Reading a nanobody interface on UPF0225 protein Tgr7_1062

The surface that this nanobody covers on its target, UPF0225 protein Tgr7_1062, consists mostly of beta strands, with a little helix and some loop alongside. It offers backbone groups for hydrogen bonding, a cluster of aromatic and aliphatic side chains, and several charges. Nothing here is measured: structures and outcomes alike are computed predictions.

Target sequence: MNHEPCPCGSGKAYEACCGAYHAGEALPETAEQLMRSRYSAFVRGDADYLLATWHSSTRPASLDLDARVKWLGLKVHAATAGGPGDESGTVSFVARHKIGGRAYRLEETSRFVREAGRWVYVDGDVS

Starting nanobody: QVQLQESGGGLVQPGGSLRLSCAASGTILRKNNIGWYRQAPGKERELVASIILGLGRLYAESVEGRFTISRDNVKNTLYLQMNSLKPEDTAMYYCRDITKNSWGQGTQVTVSS

Predicted structure:
């Protein structure tokens, strides 16, 4: 339980990885860390964390997460900027999941910026 | 009242392309989970592609690399670009605002030699 691998695929236990961000014990220092923490939040159905890490200009009023989705993994392909000293960055990634026994592939290049000193999600390449 | 109007279906040969459009009113597509579903005769309706708010574009493995979902926020319109079409893609295609659980009327896509 407390030794379960983090859904983000870092190789660390959840509580020592994205769980620290979800608990508010630490803030992501890079756009990639934020992105991984948001993926883990999608896996766990943590809509509050997702809304709290969304840029104010693009944040939806509410978020309905489907608990029937079985997430199978995340692979980060690239990051452009988004380091500890940067004010913006992008992260490109792929994830896979199943719905009703059918396999699906998720792909995105997501944009992140700092808002009030912390990394937040803005939008993706479909916006 | 949410209204979704699909267009762009038709008859096409294998290997061909079609672009489906879904014009929306009574909802703002960029704020919702949205997608394309299809139903072949005698089969259950299945998700083909979607845009998951805050996460990205999702594709069924069967259409990966051939279909592209996109959205025009100004026109409030969802698109599905379908390339390299196969007979197996023959189905009624539906636009759905997943968040609002609203469906369009569907547009028929038929791929035959």
């Amino acid at each position: 339980m407390n030794h379960e691998p983090c859904p983000c695929g870092s190789g660390k236990a959840y509580e020592a990885c994205c769980g620290a961000y979800h608990a508010g014990e630490a803030l992501p220092e890079t756009a990639e860390q934020l992105m991984r923490s948001r993926y883990s939040a999608f896996v766990r159905g943590d809509a509050d964390y997702l809304l709290a890490t969304w840029h104010s200009s693009t944040r939806p009023a509410s978020l309905d997460l489907d608990a029937r989705v079985k997430w199978l993994g995340l692979k980060v392909h690239a990051a452009t900027a988004g380091g500890p000293g940067d004010e913006s960055g992008t992260v490109s990634f792929v994830a896979r999941h199943k719905i009703g026994g059918r396999a699906y592939r998720l792909e995105e290049t997501s944009r992140f910026v700092r808002e009030a000193g912390r990394w937040v999600y803005v939008d993706g390449d479909v916006s | 009242q949410v209204q979704l109007q699909e267009s762009g279906g038709g008859l096409v040969q294998p290997g061909g392309s079609l672009r489906l459009s879904c014009a929306a009113s009574g909802t703002i597509l960029r704020k919702n989970n949205i997608g394309w579903y299809r139903q072949a005769p005698g089969k259950e309706r299945e998700l083909v592609a979607s845009i998951i708010l805050g996460l990205g574009r999702l594709y069924a493995e069967s259409v990966e690399g051939r279909f592209t979902i996109s959205r025009d926020n100004v026109k409030n319109t969802l698109y599905l670009q379908m390339n390299s079409l196969k007979p197996e893609d023959t189905a009624m295609y539906y636009c759905r605002d997943i968040t609002k659980n609203s469906w369009g009327q569907g547009t028929q896509v038929t791929v035959s030699s």

Residues are numbered sequentially along each chain, without an antibody numbering scheme. At the start, binder R57, Y59 and E61 pair their backbones with target E107, R105 and A103. The binder's CDR2 loop supplies hydrophobic contacts, while its framework residues E46 and E64 form salt bridges with target R102 and R105. Each round changes the parent, meaning the best binder design so far, and is judged against it.

1. Problem: Binder R57 pairs with the backbone of target E107 and forms a salt bridge with target D125. What is your verdict on R57Y: tighter, looser, or the same predicted binding? Solution: Much looser. The variant cannot be placed reliably on the target. Losing the positive charge opposite D125 is a plausible cause.

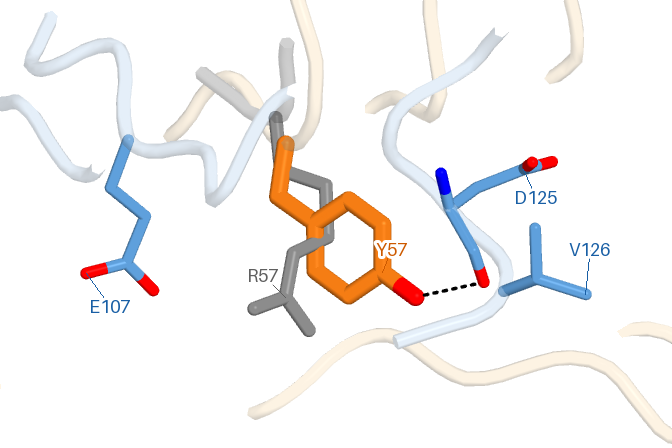
R57Y is shown with the old side chain in gray, the new one in orange, and target E107, D125 and V126 in blue. Each close-up shows one of several predicted models, with close polar atoms joined by dashes; the description keeps to bonds found in a majority of the models.

2. Problem: R57F puts a ring without a hydroxyl in place of the same arginine, beside target E107 and D125. Is predicted binding up, down, or flat? Solution: Far down, with no dependable arrangement of the complex. Like tyrosine, phenylalanine cannot form the salt bridge, which may account for both results.

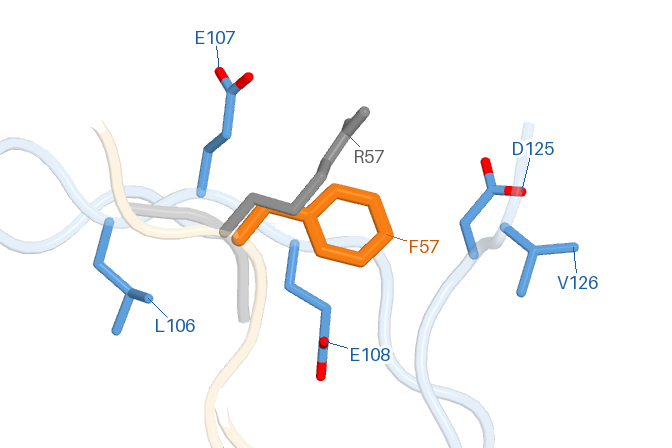
R57F is shown with target L106, E107, E108, D125 and V126.

3. Problem: Binder L55 nestles against target F42, W71, F93 and L106. In your opinion, does L55K push predicted affinity up or down? Solution: Down, by a lot. No trustworthy placement emerges. In this parent, bringing a charge into a hydrophobic cluster may cost more than lysine's contacts repay.

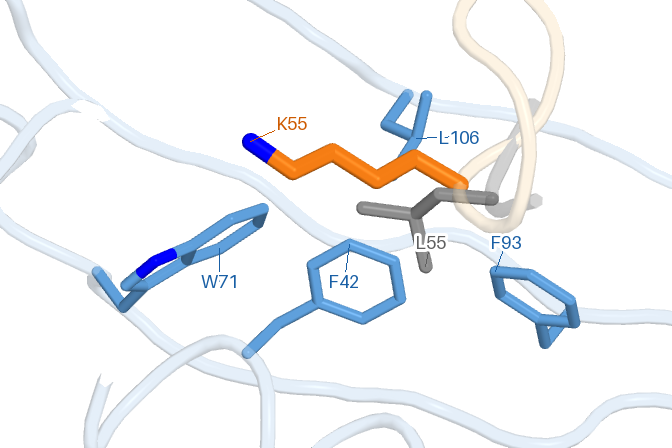
L55K is shown among target F42, W71, F93 and L106.

4. Problem: Binder L53, in CDR2, rests against target loop residues W54 and P60. Which predicted bin fits L53I: stronger binder, weaker binder, or no change? Solution: No appreciable change, so the parent stays. Isoleucine keeps both contacts and also reaches target L63. This patch seems to accept either aliphatic shape.

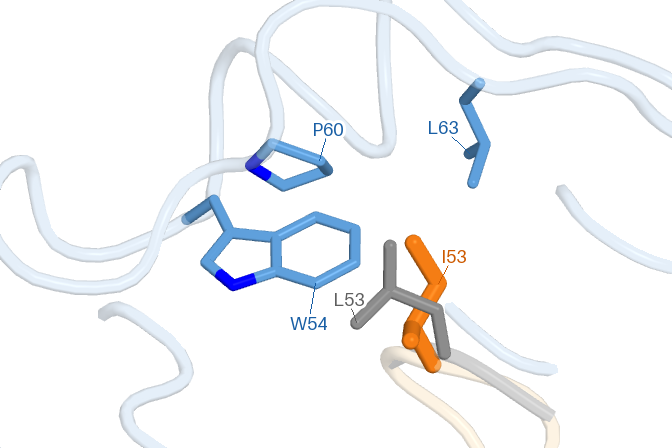
L53I is shown with target W54, P60 and L63.

5. Problem: The backbone of binder G54 hydrogen-bonds to R38 in a target helix. Is modelled binding tighter, looser, or the same with G54R? Solution: Much looser, and the binder's position becomes uncertain. The CDR2 loop may need glycine's small size or its unusual backbone freedom.

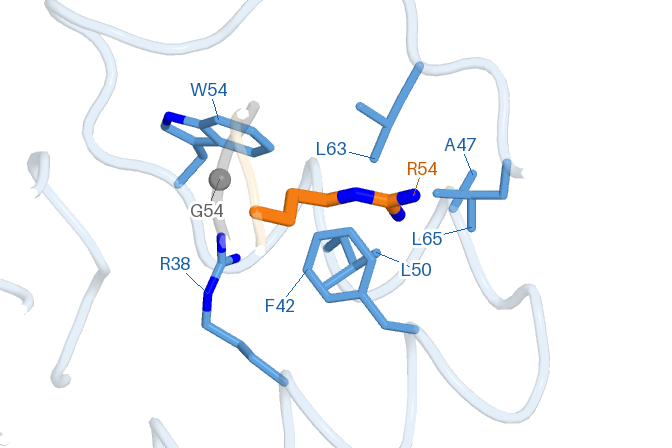
G54R is laid onto the parent's pose near target R38, F42, L50, W54 and L63.

6. Problem: G54S puts a far smaller side chain on that glycine next to target R38. Does predicted binding go up, go down, or stay flat? Solution: Far down, again without a reliable complex. That even serine fares badly suggests that arginine's charge and length are not the whole explanation.

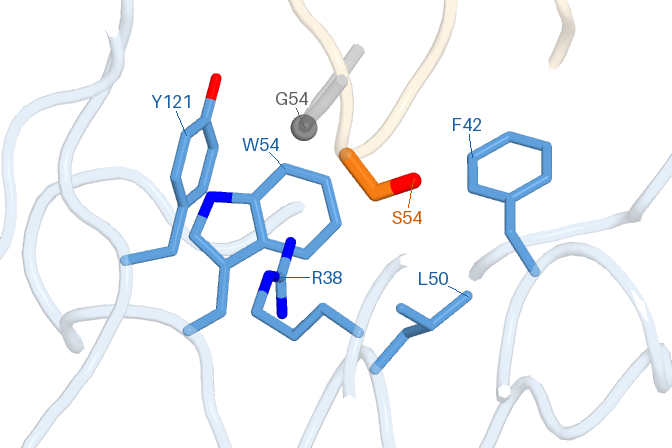
G54S is shown with target R38, F42, L50, W54 and Y121.

7. Problem: R57A trims the binder's partner for target E107 and D125 to a methyl side chain. Which way would you expect computed affinity to move? Solution: Steeply down, with no settled placement. A small replacement fares as poorly as the rings, so the likely trouble is losing arginine's charge or reach.

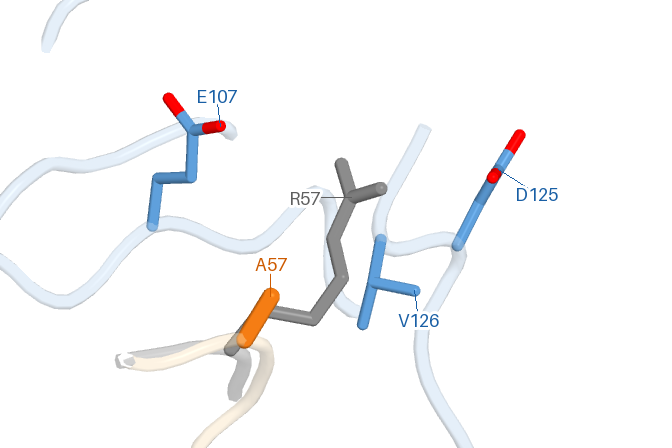
R57A is shown beside target E107, D125 and V126.

8. Problem: Binder Y59 pairs with the backbone of target R105 and leans on target E107. Does Y59Q give a predicted stronger binder, a weaker one, or no change? Solution: A stronger binder, which becomes the parent. Q59 keeps the backbone bond and gives up the E107 contact. A flexible polar side chain may suit this charged stretch of strand, though the contacts alone do not explain the gain.

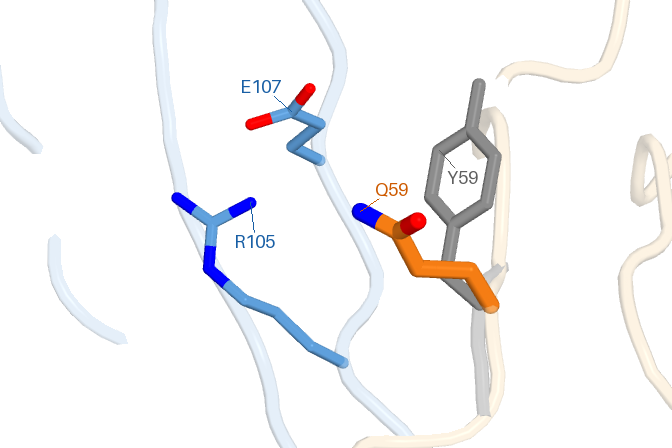
Y59Q is shown with target R105 and E107.

9. Problem: L55F introduces a ring where binder leucine meets target F42, W71, F93 and L106. What is your verdict on predicted binding: tighter, looser, or the same? Solution: Looser. F55 keeps all these neighbors and adds target Y39. The rigid ring may fit less comfortably, so touching more residues need not help.

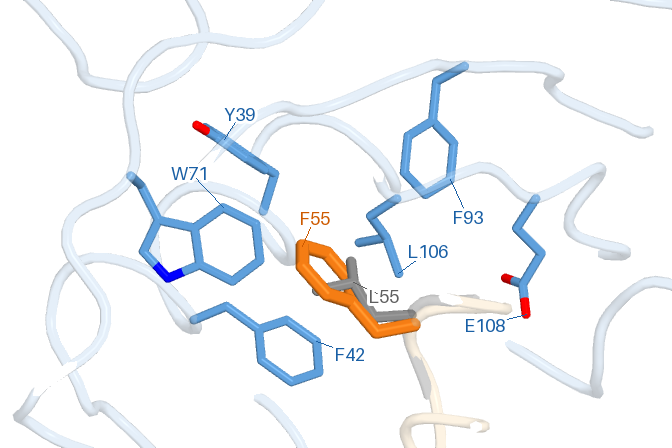
L55F is shown among target Y39, F42, W71, F93 and L106.

10. Problem: Binder G54 only grazes target R38, F42, W54, E108 and Y121, while binder L58 lies against target H97, Y104 and L106. Is predicted binding up, down, or flat for G54Q+L58V? Solution: Far down. Q54 contacts target D123 and makes backbone hydrogen bonds with target Y121 and G124, while V58 loses H97. Binder Q59 gains contact with target R105, but binder L53 leaves target W54 and P60, and binder L55 leaves target W71. The loop appears displaced, although neither change can be blamed alone.

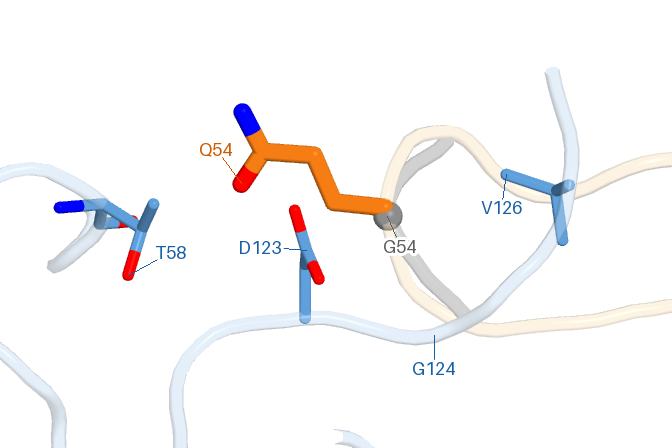
G54Q is shown near target T58, D123, G124 and V126, with the parent laid onto the variant's pose.

11. Problem: Binder G56 lightly brushes target strand residues L106, E107 and E108. Do you think G56W pushes predicted affinity up or down? Solution: Sharply down. The complex is too uncertain to read contacts from. There may be no room for tryptophan so near the strand, or the loop may depend on glycine to bend.

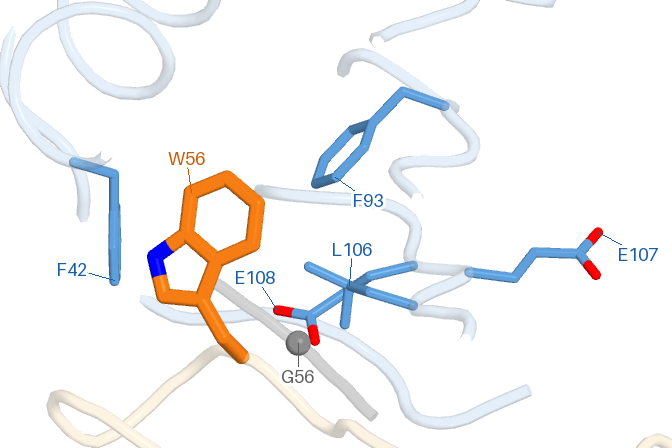
G56W is shown with target F42, F93, L106, E107 and E108.

12. Problem: L58I moves the branch in the binder side chain touching target H97, Y104 and L106. Where does the prediction belong: stronger binder, weaker binder, or no change? Solution: Stronger binder, and L58I is carried forward. I58 has the same partners, while binder L55 loses target F93. These contacts do not explain the gain, but isoleucine's preference for an extended backbone may help the strand pairing.

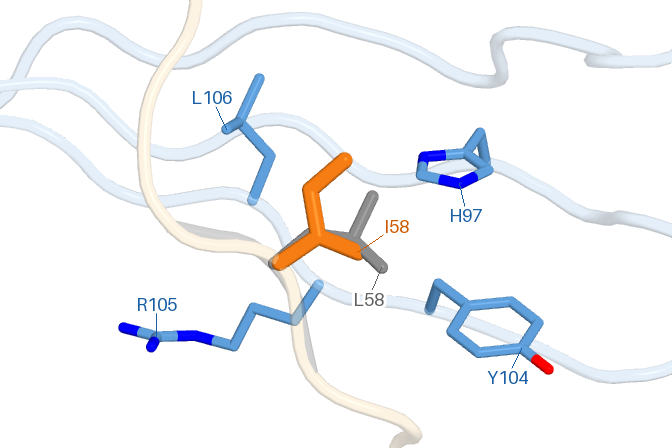
L58I is shown beside target H97, Y104, R105 and L106.

13. Problem: Binder I52, in CDR2, has no lasting target contact, and binder L55 now touches target F42, W71 and L106. Is predicted binding tighter, looser, or the same with I52E+L55K? Solution: Much tighter, and this becomes the parent. E52 makes no steady target contact either, and K55 keeps leucine's partners, presumably through its hydrocarbon stem. L55K alone fares badly in round 3, so context matters. E52 might balance the new charge or reshape the loop, but binder positions 58 and 59 have also changed since then, and neither member of the pair earns sole credit.

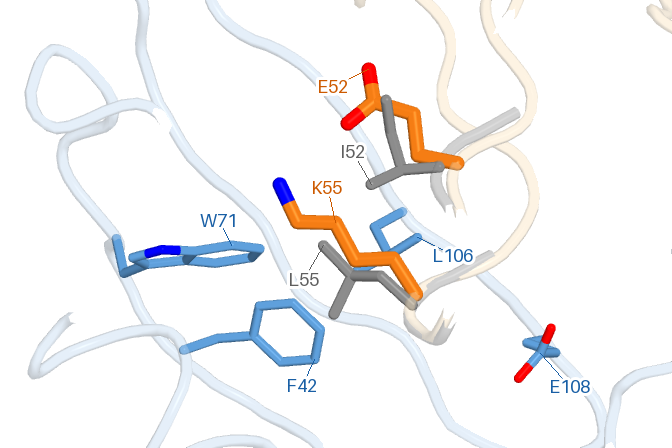
I52E+L55K is shown with target F42, W71, L106 and E108.

14. Problem: K55V places a short, branched residue where binder lysine meets target F42, W71 and L106. Is modelled binding up, down, or flat? Solution: Far down. V55 keeps F42 and L106 but misses W71. Binder I51 also loses target V126, and binder L53 loses target W54. Valine probably lacks the reach to span the cluster.

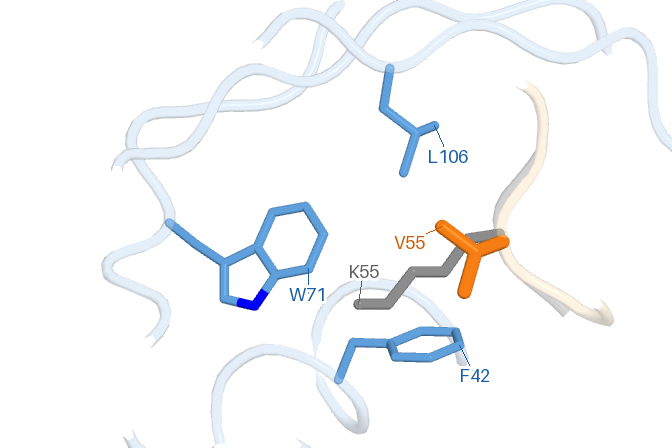
K55V is shown among target F42, W71 and L106.

15. Problem: Binder G56 skims target L106, E107, E108 and V126, while binder R57 pairs with target E107 and now rests on V126. Which way do you think G56Y+R57K moves predicted affinity? Solution: A long way down, with no credible placement. Crowding at position 56 would agree with round 11, but the lysine may contribute too.

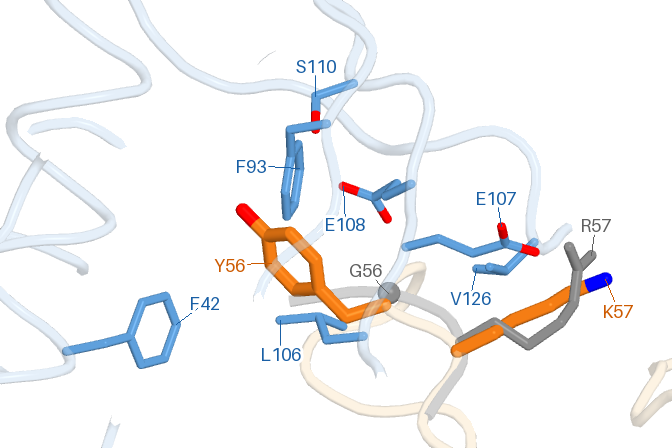
G56Y+R57K is laid onto the parent's pose near target L106, E107, E108 and V126.

16. Problem: Binder I58 touches target Y104 and L106, and binder Q59 pairs with target R105. Does I58L+Q59Y, restoring both starting residues, give a predicted stronger binder, a weaker one, or no change? Solution: A much weaker binder. L58 now meets target W54, P60 and L63, and Y59 pairs with the backbone of target A61 and S62. Binder I51 and R57 both lose target V126. The segment has moved to another patch, suggesting that I58 and Q59 together help hold it along the strand.

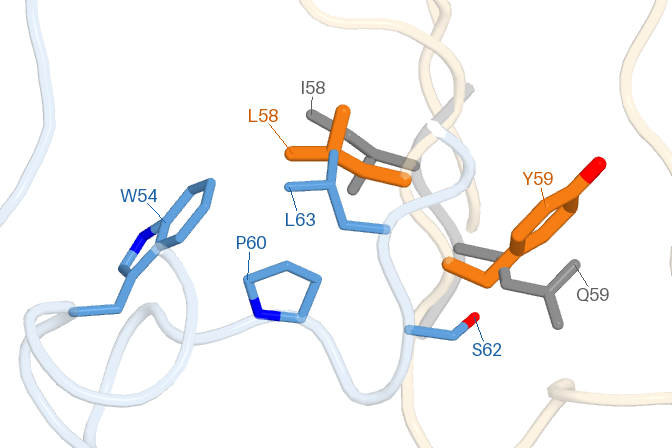
I58L+Q59Y is shown near target W54, P60, S62 and L63, with the parent laid onto the variant's pose.

17. Problem: Binder L53 lies against target W54 and P60, and binder R57 engages target E107 and V126. What is your verdict on L53Y+R57K: tighter, looser, or the same predicted binding? Solution: Much looser. K57 preserves arginine's contacts, whereas Y53 has no stable partner on the target. That hints at a poor fit for tyrosine, though neither change is tested alone.

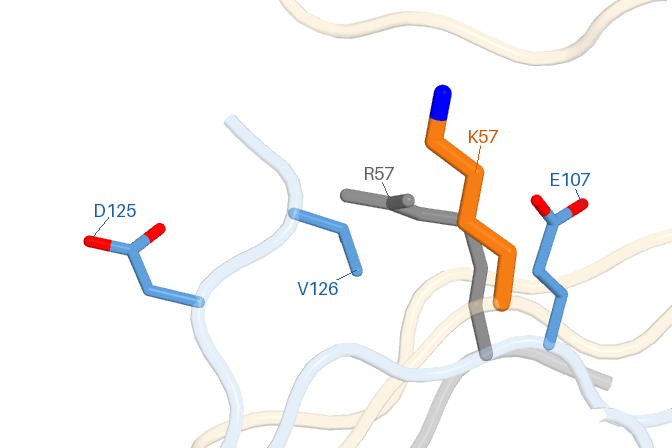
R57K is shown with target E107, D125 and V126.

18. Problem: I58Y puts an aromatic ring where binder isoleucine meets target Y104 and L106. Does computed binding go up, go down, or stay flat? Solution: Far down. The binder sits differently, with Y58 against target R102 and Y104 and no longer against L106. The ring is probably too large for the original arrangement.

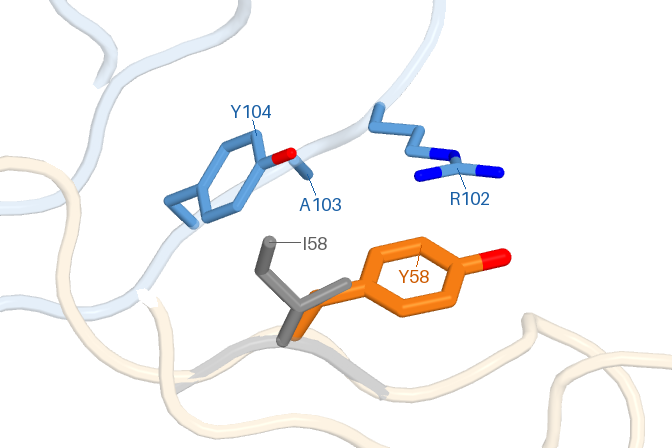
I58Y is shown near target R102, A103 and Y104, with the parent laid onto the variant's pose.

19. Problem: Binder G54 makes only glancing contact with target R38, F42, W54 and Y121. In your opinion, does G54F push predicted affinity up or down? Solution: Far down. F54 lies against target W54, Y121 and D123 and makes a backbone hydrogen bond to Y121. However, binder I51, L53 and K55 lose target V126, W54 and W71, respectively. The ring seems to make its contacts at its neighbors' expense.

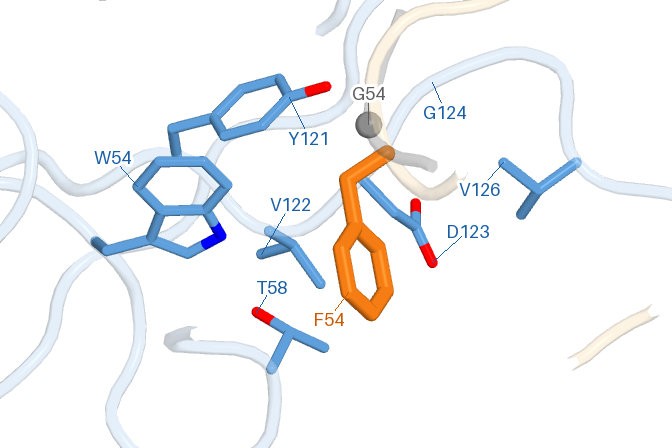
G54F is shown near target W54, Y121, D123 and V126, with the parent laid onto the variant's pose.

The best design overall comes from round 13. It carries I52E+L55K+L58I+Q59 in CDR2, the glutamine coming from Y59Q, and is predicted to bind far better than the start, with a confidently modelled interface.

Final nanobody: QVQLQESGGGLVQPGGSLRLSCAASGTILRKNNIGWYRQAPGKERELVASIELGKGRIQAESVEGRFTISRDNVKNTLYLQMNSLKPEDTAMYYCRDITKNSWGQGTQVTVSS

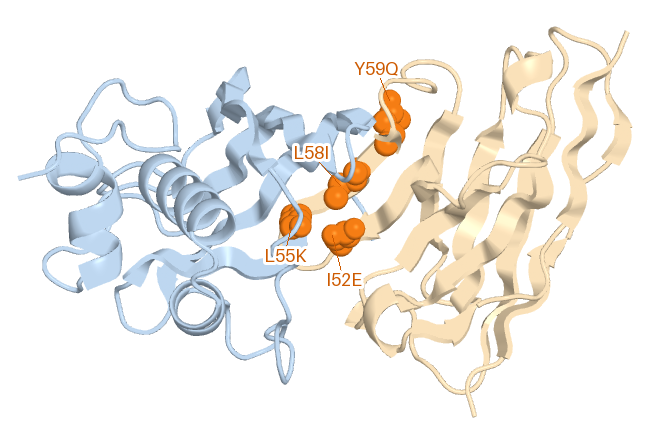
The final complex is shown with the target in pale blue, the binder in pale orange, and side chains that differ from the start as orange spheres.

For this target, the predictions favor a binder that pairs its backbone at positions 57, 59 and 61 with target E107, R105 and A103. Along that stretch they favor arginine at 57, isoleucine at 58 against target Y104 and L106, and glutamine over tyrosine at 59. The framework, never varied here, adds to the interface: binder L47 and A60 touch target Y104, and binder E46, E61 and E64 form salt bridges among target R96, R102 and R105.

In the rest of CDR2, the favored arrangement has binder I51 against target V126, leucine or isoleucine at 53 against target W54 and P60, and glycines at binder positions 54 and 56. Position 55 needs a side chain that spans target F42, W71 and L106. Lysine serves in the company of binder E52, I58 and Q59, but not in the starting design.

The predictions argue against replacing either glycine, putting valine at 55 or alanine at 57, or adding aromatic rings at 55, 57 or 58. Judge each new contact by whether the rest of the loop stays seated, and each change in the parent that will carry it.